Nanobody substitutions against a gamma-butyrobetaine hydroxylase-like N-terminal domain

The target is a gamma-butyrobetaine hydroxylase-like N-terminal domain-containing protein from Planctomycetota.

Target sequence: MSASPIDIRALRDESRFEFVWPGGETTTLPFRFLRGRCPCANCVSENTGERLVGPEDVPADIAPVSLDTAGNYALKIGWSDNHDTGLFTWTYLKQLAHEHSQNQ

Starting nanobody, numbered sequentially along the chain: QVQLVESGGGLVQAGGSLRLSCAASGAIDGIQRMTWFRQAPGKEREFVAAVPWGIDGTTYLPSVKGRFTISRDNAKNTVYLQMSSLKPEDTAVYYCGGIESLLGKSPEKYKYWGQGTQVTVSS

Here is the predicted structure of the unmutated complex.
């Protein structure tokens, strides 16, 4: 299990999250990128593992409307398209942040 | 400079209600989350409730969940703590804190503080 971030910021004017990890590394995840990687059963088929809702299916103006932590290991995000079933573990968020930074 | 000003404290009988306000002014663009803490005599500051600025996601101390409600009015840059079913153990100075992160329950992570408002619950 990856360590939790030290800080999370929602930079709504820039449509991105900013994460500060242990050791001081700062990463960014655009809202649309993160929403398009939602791991829940409505976004990823339980039967085949196929991604059903990807970044290209997400509104360009998607934004978080609620945030909660799940225990000490995950972030639950509610989105402006009324999608709130995704649970993003710290491990997954870190993987996505690195994936995003490599595609820049 | 950020200024946080609490108000609404007072003396109330057990079972009663109070509404606390925390008005934020100044350079508040960096604030990500507003939090109520309380400090009883001889004790450390204790997290009570928090709300992210501009989105939902309220968090509560378990012992106040269901009795206290944190909310905000973005137009007034004000955060409220509605307290009901008050008990003598809720007696404390209540402080409003501002933090530049969506994480953090420990008082030492908070950059901005109000001066506090006294809440006294008599039996």
């Amino acid at each position: 299990m990856s360590a939790s971030p030290i800080d999370i910021r929602a930079l709504r004017d820039e449509s991105r999250f900013e994460f500060v990890w242990p050791g001081g590394e700062t990463t960014t995840l655009p809202f649309r990128f993160l929403r398009g990687r939602c791991p829940c059963a409505n976004c990823v088929s339980e039967n085949t593992g196929e991604r059903l809702v990807g970044p290209e299916d997400v509104p360009a103006d998607i934004a978080p409307v609620s945030l909660d932590t799940a225990g000490n290991y995950a972030l639950k995000i509610g989105w402006s398209d009324n999608h709130d079933t995704g649970l993003f573990t710290w491990t997954y968020l870190k993987q996505l942040a690195h994936e995003h930074s490599q595609n820049q | 400079q950020v200024q946080l000003v609490e108000s609404g404290g007072g003396l109330v009988q057990a079972g009663g209600s109070l509404r606390l306000s925390c008005a934020a002014s100044g350079a508040i663009d960096g604030i990500q989350r507003m939090t109520w803490f309380r400090q009883a005599p001889g004790k450390e500051r204790e997290f009570v409730a928090a709300v992210p600025w501009g989105i939902d996601g309220t968090t509560y101390l378990p012992s106040v969940k269901g009795r206290f409600t944190i909310s905000r009015d973005n137009a007034k840059n004000t955060v409220y703590l509605q307290m009901s079913s008050l008990k003598p153990e809720d007696t404390a100075v209540y402080y409003c804190g501002g933090i530049e992160s969506l994480l953090g329950k420990s008082p030492e992570k908070y950059k901005y503080w109000g001066q506090g408002t006294q809440v006294t619950v008599s039996s």

All structures and binding effects described here were computed, and none was measured.

Variant 1. G30D replaced a CDR1 glycine whose contacts were unknown, because the starting nanobody could not be placed reliably on the target. Predicted binding was essentially unchanged. Asp30 made no consistent contact with the target, so its charge probably had little to act on. The starting sequence remained the working design.

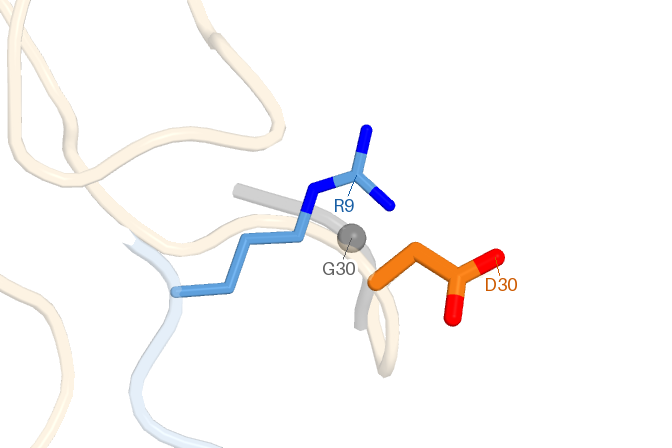
G30D near target Arg9, with the old side chain in gray, the new one in orange and target residues in blue. The close-ups each come from a single predicted structure, whose polar contacts are dashed; the discussion ignores those that don't recur across predictions.

Variant 2. L102D exchanged a CDR3 leucine, also without known partners, for a short acidic residue. The substitution was expected to reduce affinity and was dropped. The binding mode stayed uncertain, so no contact explained the result, although removing a hydrophobic side chain may have cost useful surface.

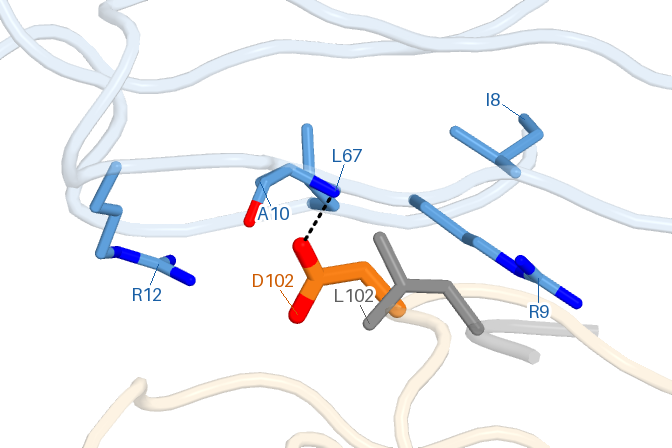
L102D with target Ile8, Arg9, Ala10, Arg12 and Leu67.

Variant 3. G57L put a branched hydrophobic side chain on a CDR2 glycine that had no assignable contacts. This variant was expected to be a weaker binder than the working design and was not kept. It too lacked a trustworthy orientation on the target, leaving the cause open.

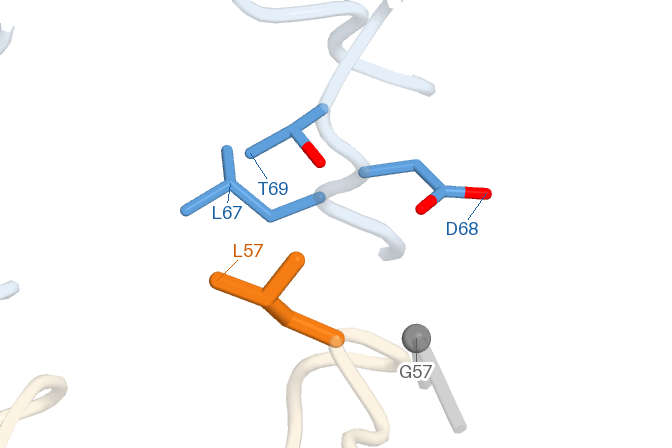
G57L with target Leu67, Asp68 and Thr69.

Variant 4. S101Y replaced a small CDR3 serine, whose partners were likewise undefined, with a large aromatic residue. Predicted binding was reduced, and the serine stayed. The model gave no dependable position for Tyr101, so crowding was only a guess.

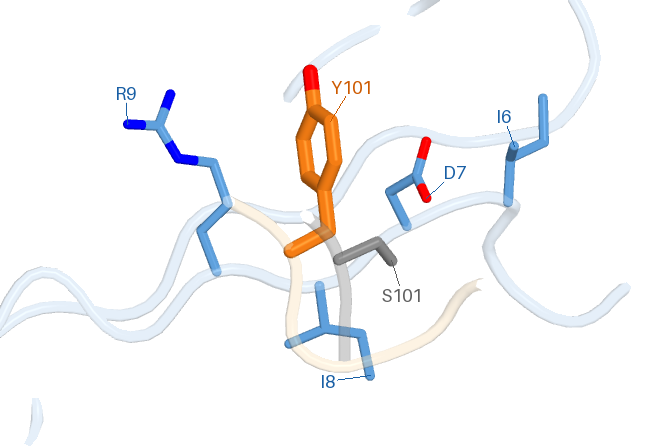
S101Y with target Ile6, Asp7, Ile8 and Arg9.

Variant 5. G57T offered the same unplaced CDR2 glycine a smaller, polar replacement. It was expected to reduce affinity and was discarded, again without a well-defined complex. Since both leucine and threonine fared worse, the loop may have needed glycine's backbone freedom or its lack of bulk.

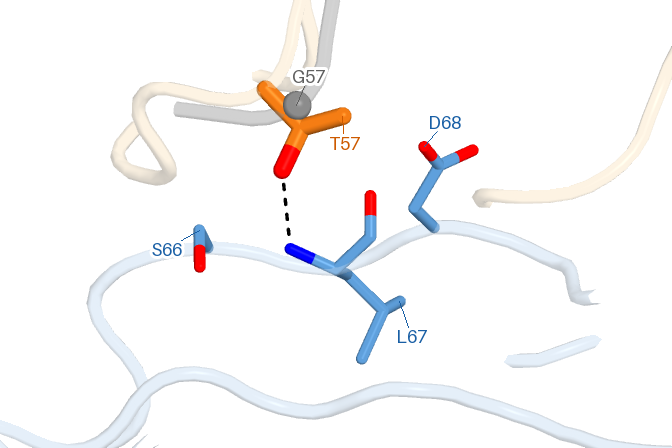
G57T with target Ser66, Leu67 and Asp68.

Variant 6. D56R reversed the charge of a CDR2 aspartate with no established contacts. Predicted binding stayed about level, so the working design kept Asp56. In the variant, Arg56 formed backbone-to-backbone hydrogen bonds with target Val65 and Leu67 and rested against Ser66. Such pairing along a strand does not require a particular side chain, which may explain why charge mattered so little.

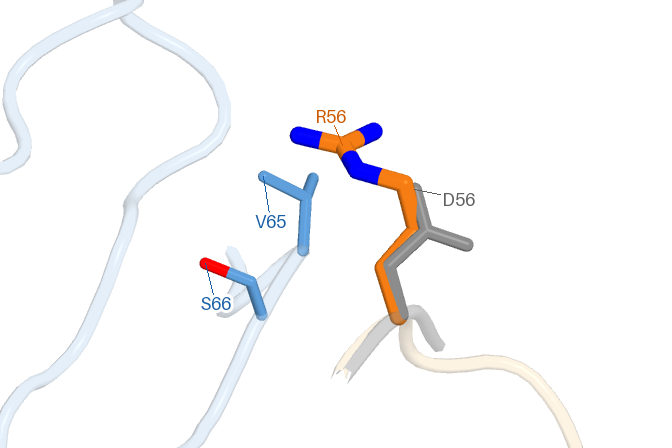
D56R with target Val65 and Ser66.

Variant 7. G54W placed the largest side chain on another CDR2 glycine whose surroundings were unresolved. The variant was expected to be a much stronger binder and became the working design. In a now well-defined complex, Trp54 lay against target Ala10, Arg12, Phe31 and Pro64 and hydrogen-bonded to the Ala10 backbone. The indole probably suited this site because it could cover the nonpolar surfaces of several residues while donating a hydrogen bond through its ring NH.

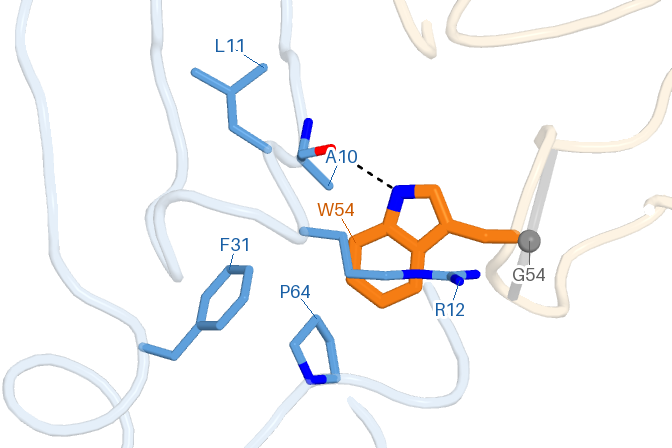
G54W with target Ala10, Leu11, Arg12, Phe31 and Pro64.

Variant 8. W54Q replaced that tryptophan, which touched target Ala10, Arg12, Phe31 and Pro64, with a flexible amide. Predicted binding was reduced, and Trp54 was retained. Gln54 interacted only with target Arg12, hydrogen-bonding through both its backbone and its side chain. Next door, binder Ile55 lost contact with target Val65 and Ser66, while binder Asp56 gave up its backbone bond to Val65 and leaned against that residue instead. The new polar bonds apparently could not make up for the missing ring and the disturbed strand pairing.

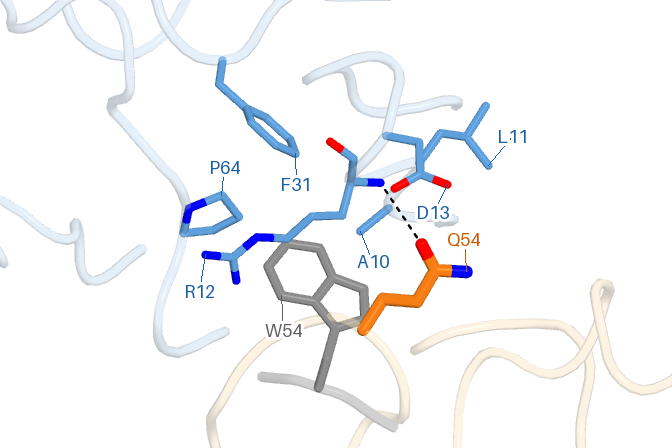
W54Q with target Ala10, Leu11, Arg12, Asp13, Phe31 and Pro64.

Variant 9. W54M tried a flexible hydrophobic chain in place of the indole that spanned the same target patch and bonded to Ala10. The substitution was expected to reduce affinity sharply and was rejected. Met54 held no persistent contact with the target, and binder Gln32 no longer rested against target Ala10. Hydrophobicity alone seemed insufficient without the ring's breadth, rigidity and hydrogen bond donor.

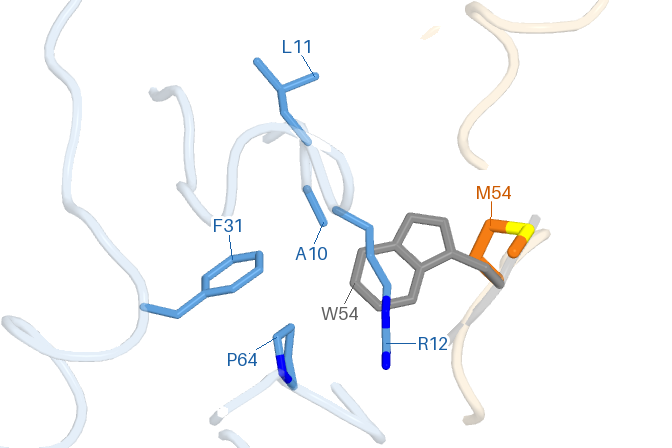
W54M with target Ala10, Leu11, Arg12, Phe31 and Pro64.

Variant 10. Q32L changed a CDR1 glutamine that lay along target Arg9 and Ala10 and hydrogen-bonded to the Ala10 backbone. The result was expected to be a far weaker binder, so Gln32 stayed. With leucine, the nanobody could no longer be positioned with confidence. Leucine is similar in size but its side chain cannot form hydrogen bonds, suggesting that the amide helped anchor the complex.

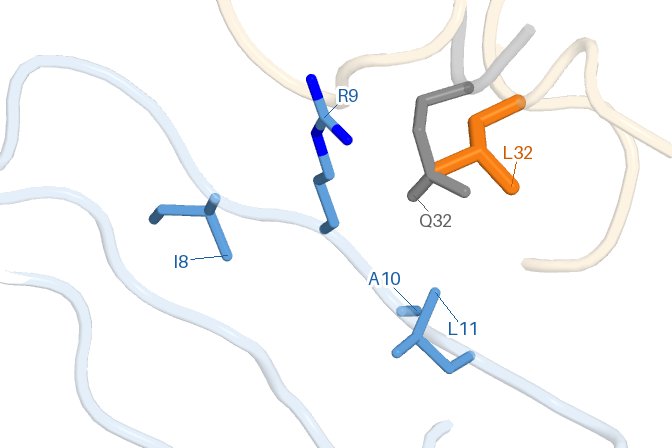
Q32L with target Ile8, Arg9, Ala10 and Leu11.

Variant 11. D56E lengthened the CDR2 aspartate that paired through its backbone with target Val65 and Leu67 and touched Ser66. Predicted binding was about the same, and the substitution was not adopted. Glu56 preserved all of those interactions, although binder Ile55 lost its contact with target Ser66. As with arginine, the main chain appeared to do most of the work.

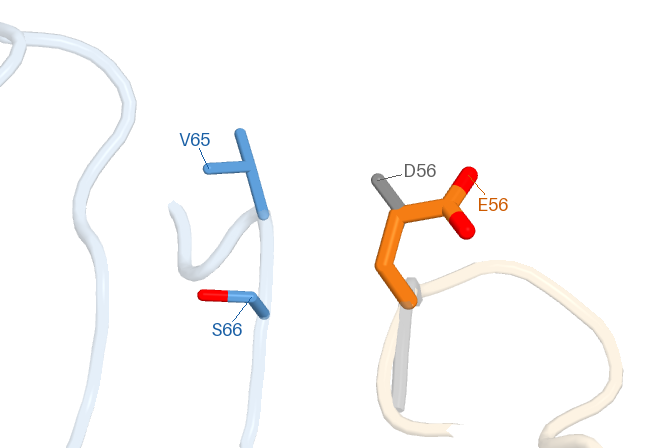
D56E with target Val65 and Ser66.

Variant 12. L103I moved the branch point of a CDR3 leucine that sat against target Pro5, Asp7 and Ile8. It was expected to enhance affinity and joined G54W in the working design. Ile103 kept those partners and added target Ile6, while binder Leu102 gained a contact with target Ala10. Branching closer to the backbone may have fitted this stretch more snugly, and isoleucine's preference for extended conformations could have helped the loop lie along the target strand.

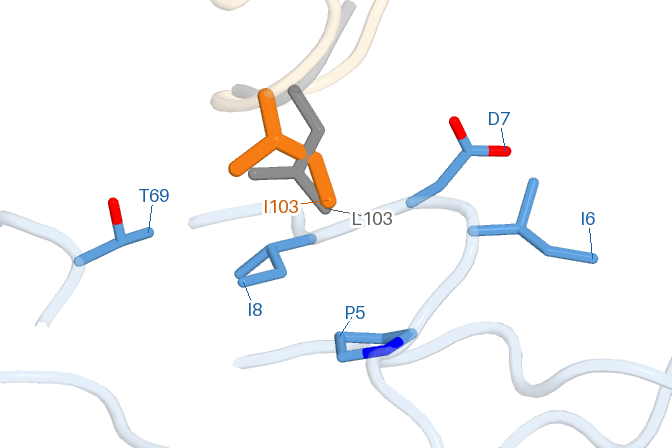
L103I with target Pro5, Ile6, Asp7, Ile8 and Thr69.

Variant 13. S101F replaced the CDR3 serine, which by then was seen touching target Asp7 and hydrogen-bonding to both Asp7 and the Ile8 backbone. Predicted binding was greatly reduced, and the variant was set aside. Phe101 contacted target Asp7 and Arg9 but made neither hydrogen bond, and binder Ile103 lost target Pro5. Together with the earlier tyrosine result, this suggested that the position needed a small residue with a hydroxyl close to the backbone.

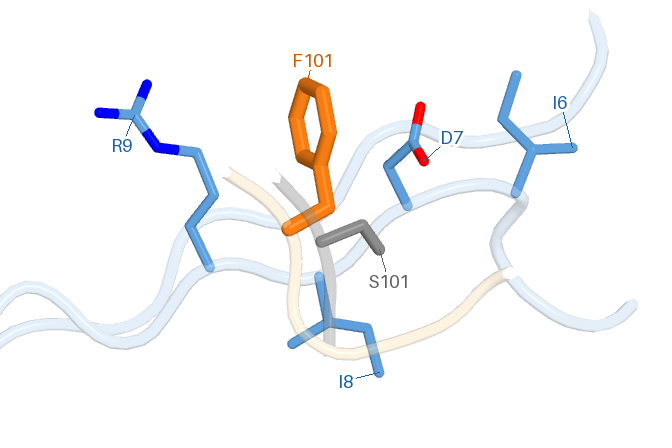
S101F with target Ile6, Asp7, Ile8 and Arg9.

Variant 14. D56E was tried again, now alongside Ile103, with Asp56 still paired to target Val65 and Leu67 and touching Ser66. Predicted binding was effectively unchanged, leaving the working design as it was. Glu56 reproduced those contacts, this time with no losses elsewhere, which supported the idea that this position tolerated different side chains.

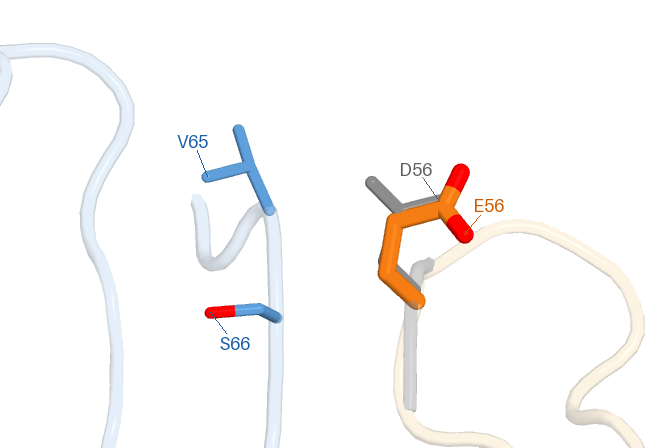
D56E with target Val65 and Ser66.

Variant 15. R33L swapped a CDR1 arginine that had no lasting target contact for a neutral hydrophobic residue. The variant was expected to be a stronger binder and became the working design. Leu33 did not engage the target either, and binder Leu102 lost its contact with target Ala10, so the contacts did not explain the gain. An indirect effect on loop shape or local charge was possible.

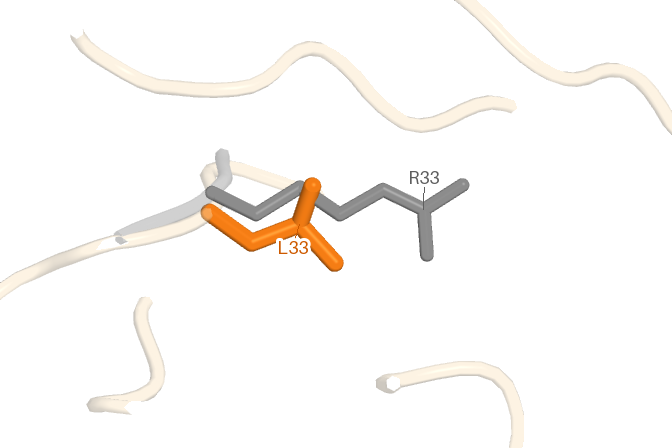
R33L, with no target residue close enough to be drawn.

Variant 16. W54Y substituted a smaller aromatic ring for the tryptophan that contacted target Ala10, Arg12, Phe31 and Pro64 and bonded to the Ala10 backbone. Predicted binding fell steeply, and the working design kept Trp54. Tyr54 touched only target Arg12 and lacked the hydrogen bond, while binder Ile55 lost target Pro64 and Ser66. With glutamine and methionine also falling short, the site appeared to depend on the indole's particular shape and donor position.

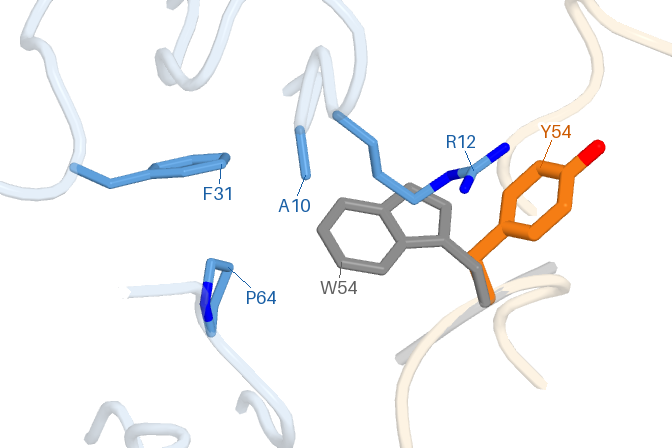
W54Y with target Ala10, Arg12, Phe31 and Pro64.

The best design overall carried R33L/G54W/L103I. It had a confidently modelled interface and was expected to be a much stronger binder than the starting nanobody.

Final sequence: QVQLVESGGGLVQAGGSLRLSCAASGAIDGIQLMTWFRQAPGKEREFVAAVPWWIDGTTYLPSVKGRFTISRDNAKNTVYLQMSSLKPEDTAVYYCGGIESLIGKSPEKYKYWGQGTQVTVSS

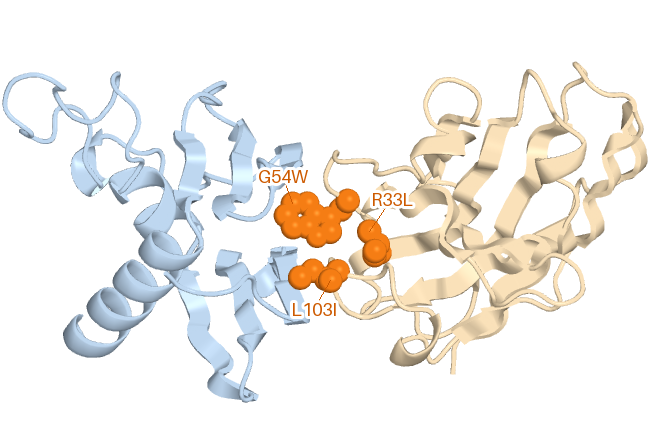
The whole final complex, with the target in pale blue, the binder in pale orange and side chains that differ from the start as orange spheres.

The predictions favored a binder that gripped two stretches of the target, Pro5 to Ala10 and Pro64 to Leu67, with Trp54 bridging them and also reaching target Arg12 and Phe31. On the first stretch, they favored hydrogen-bonding side chains at binder Gln32 and Ser101, and isoleucine over leucine at 103. Binder Leu102 paired its backbone with target Ile8, and binder Lys109, which was never varied, formed a salt bridge with target Asp7 and a hydrogen bond to the Ile6 backbone. On the second stretch, binder Ile55, also never varied, supplied hydrophobic contact, while position 56 paired through its backbone and tolerated different side chains. Away from direct contact, leucine was preferred to arginine at 33.

The predictions argued against glutamine, methionine or tyrosine at 54, leucine at 32 and aromatic rings at 101. They also disfavored aspartate at 102 and leucine or threonine at 57, although those were tested only before the binding mode was well defined.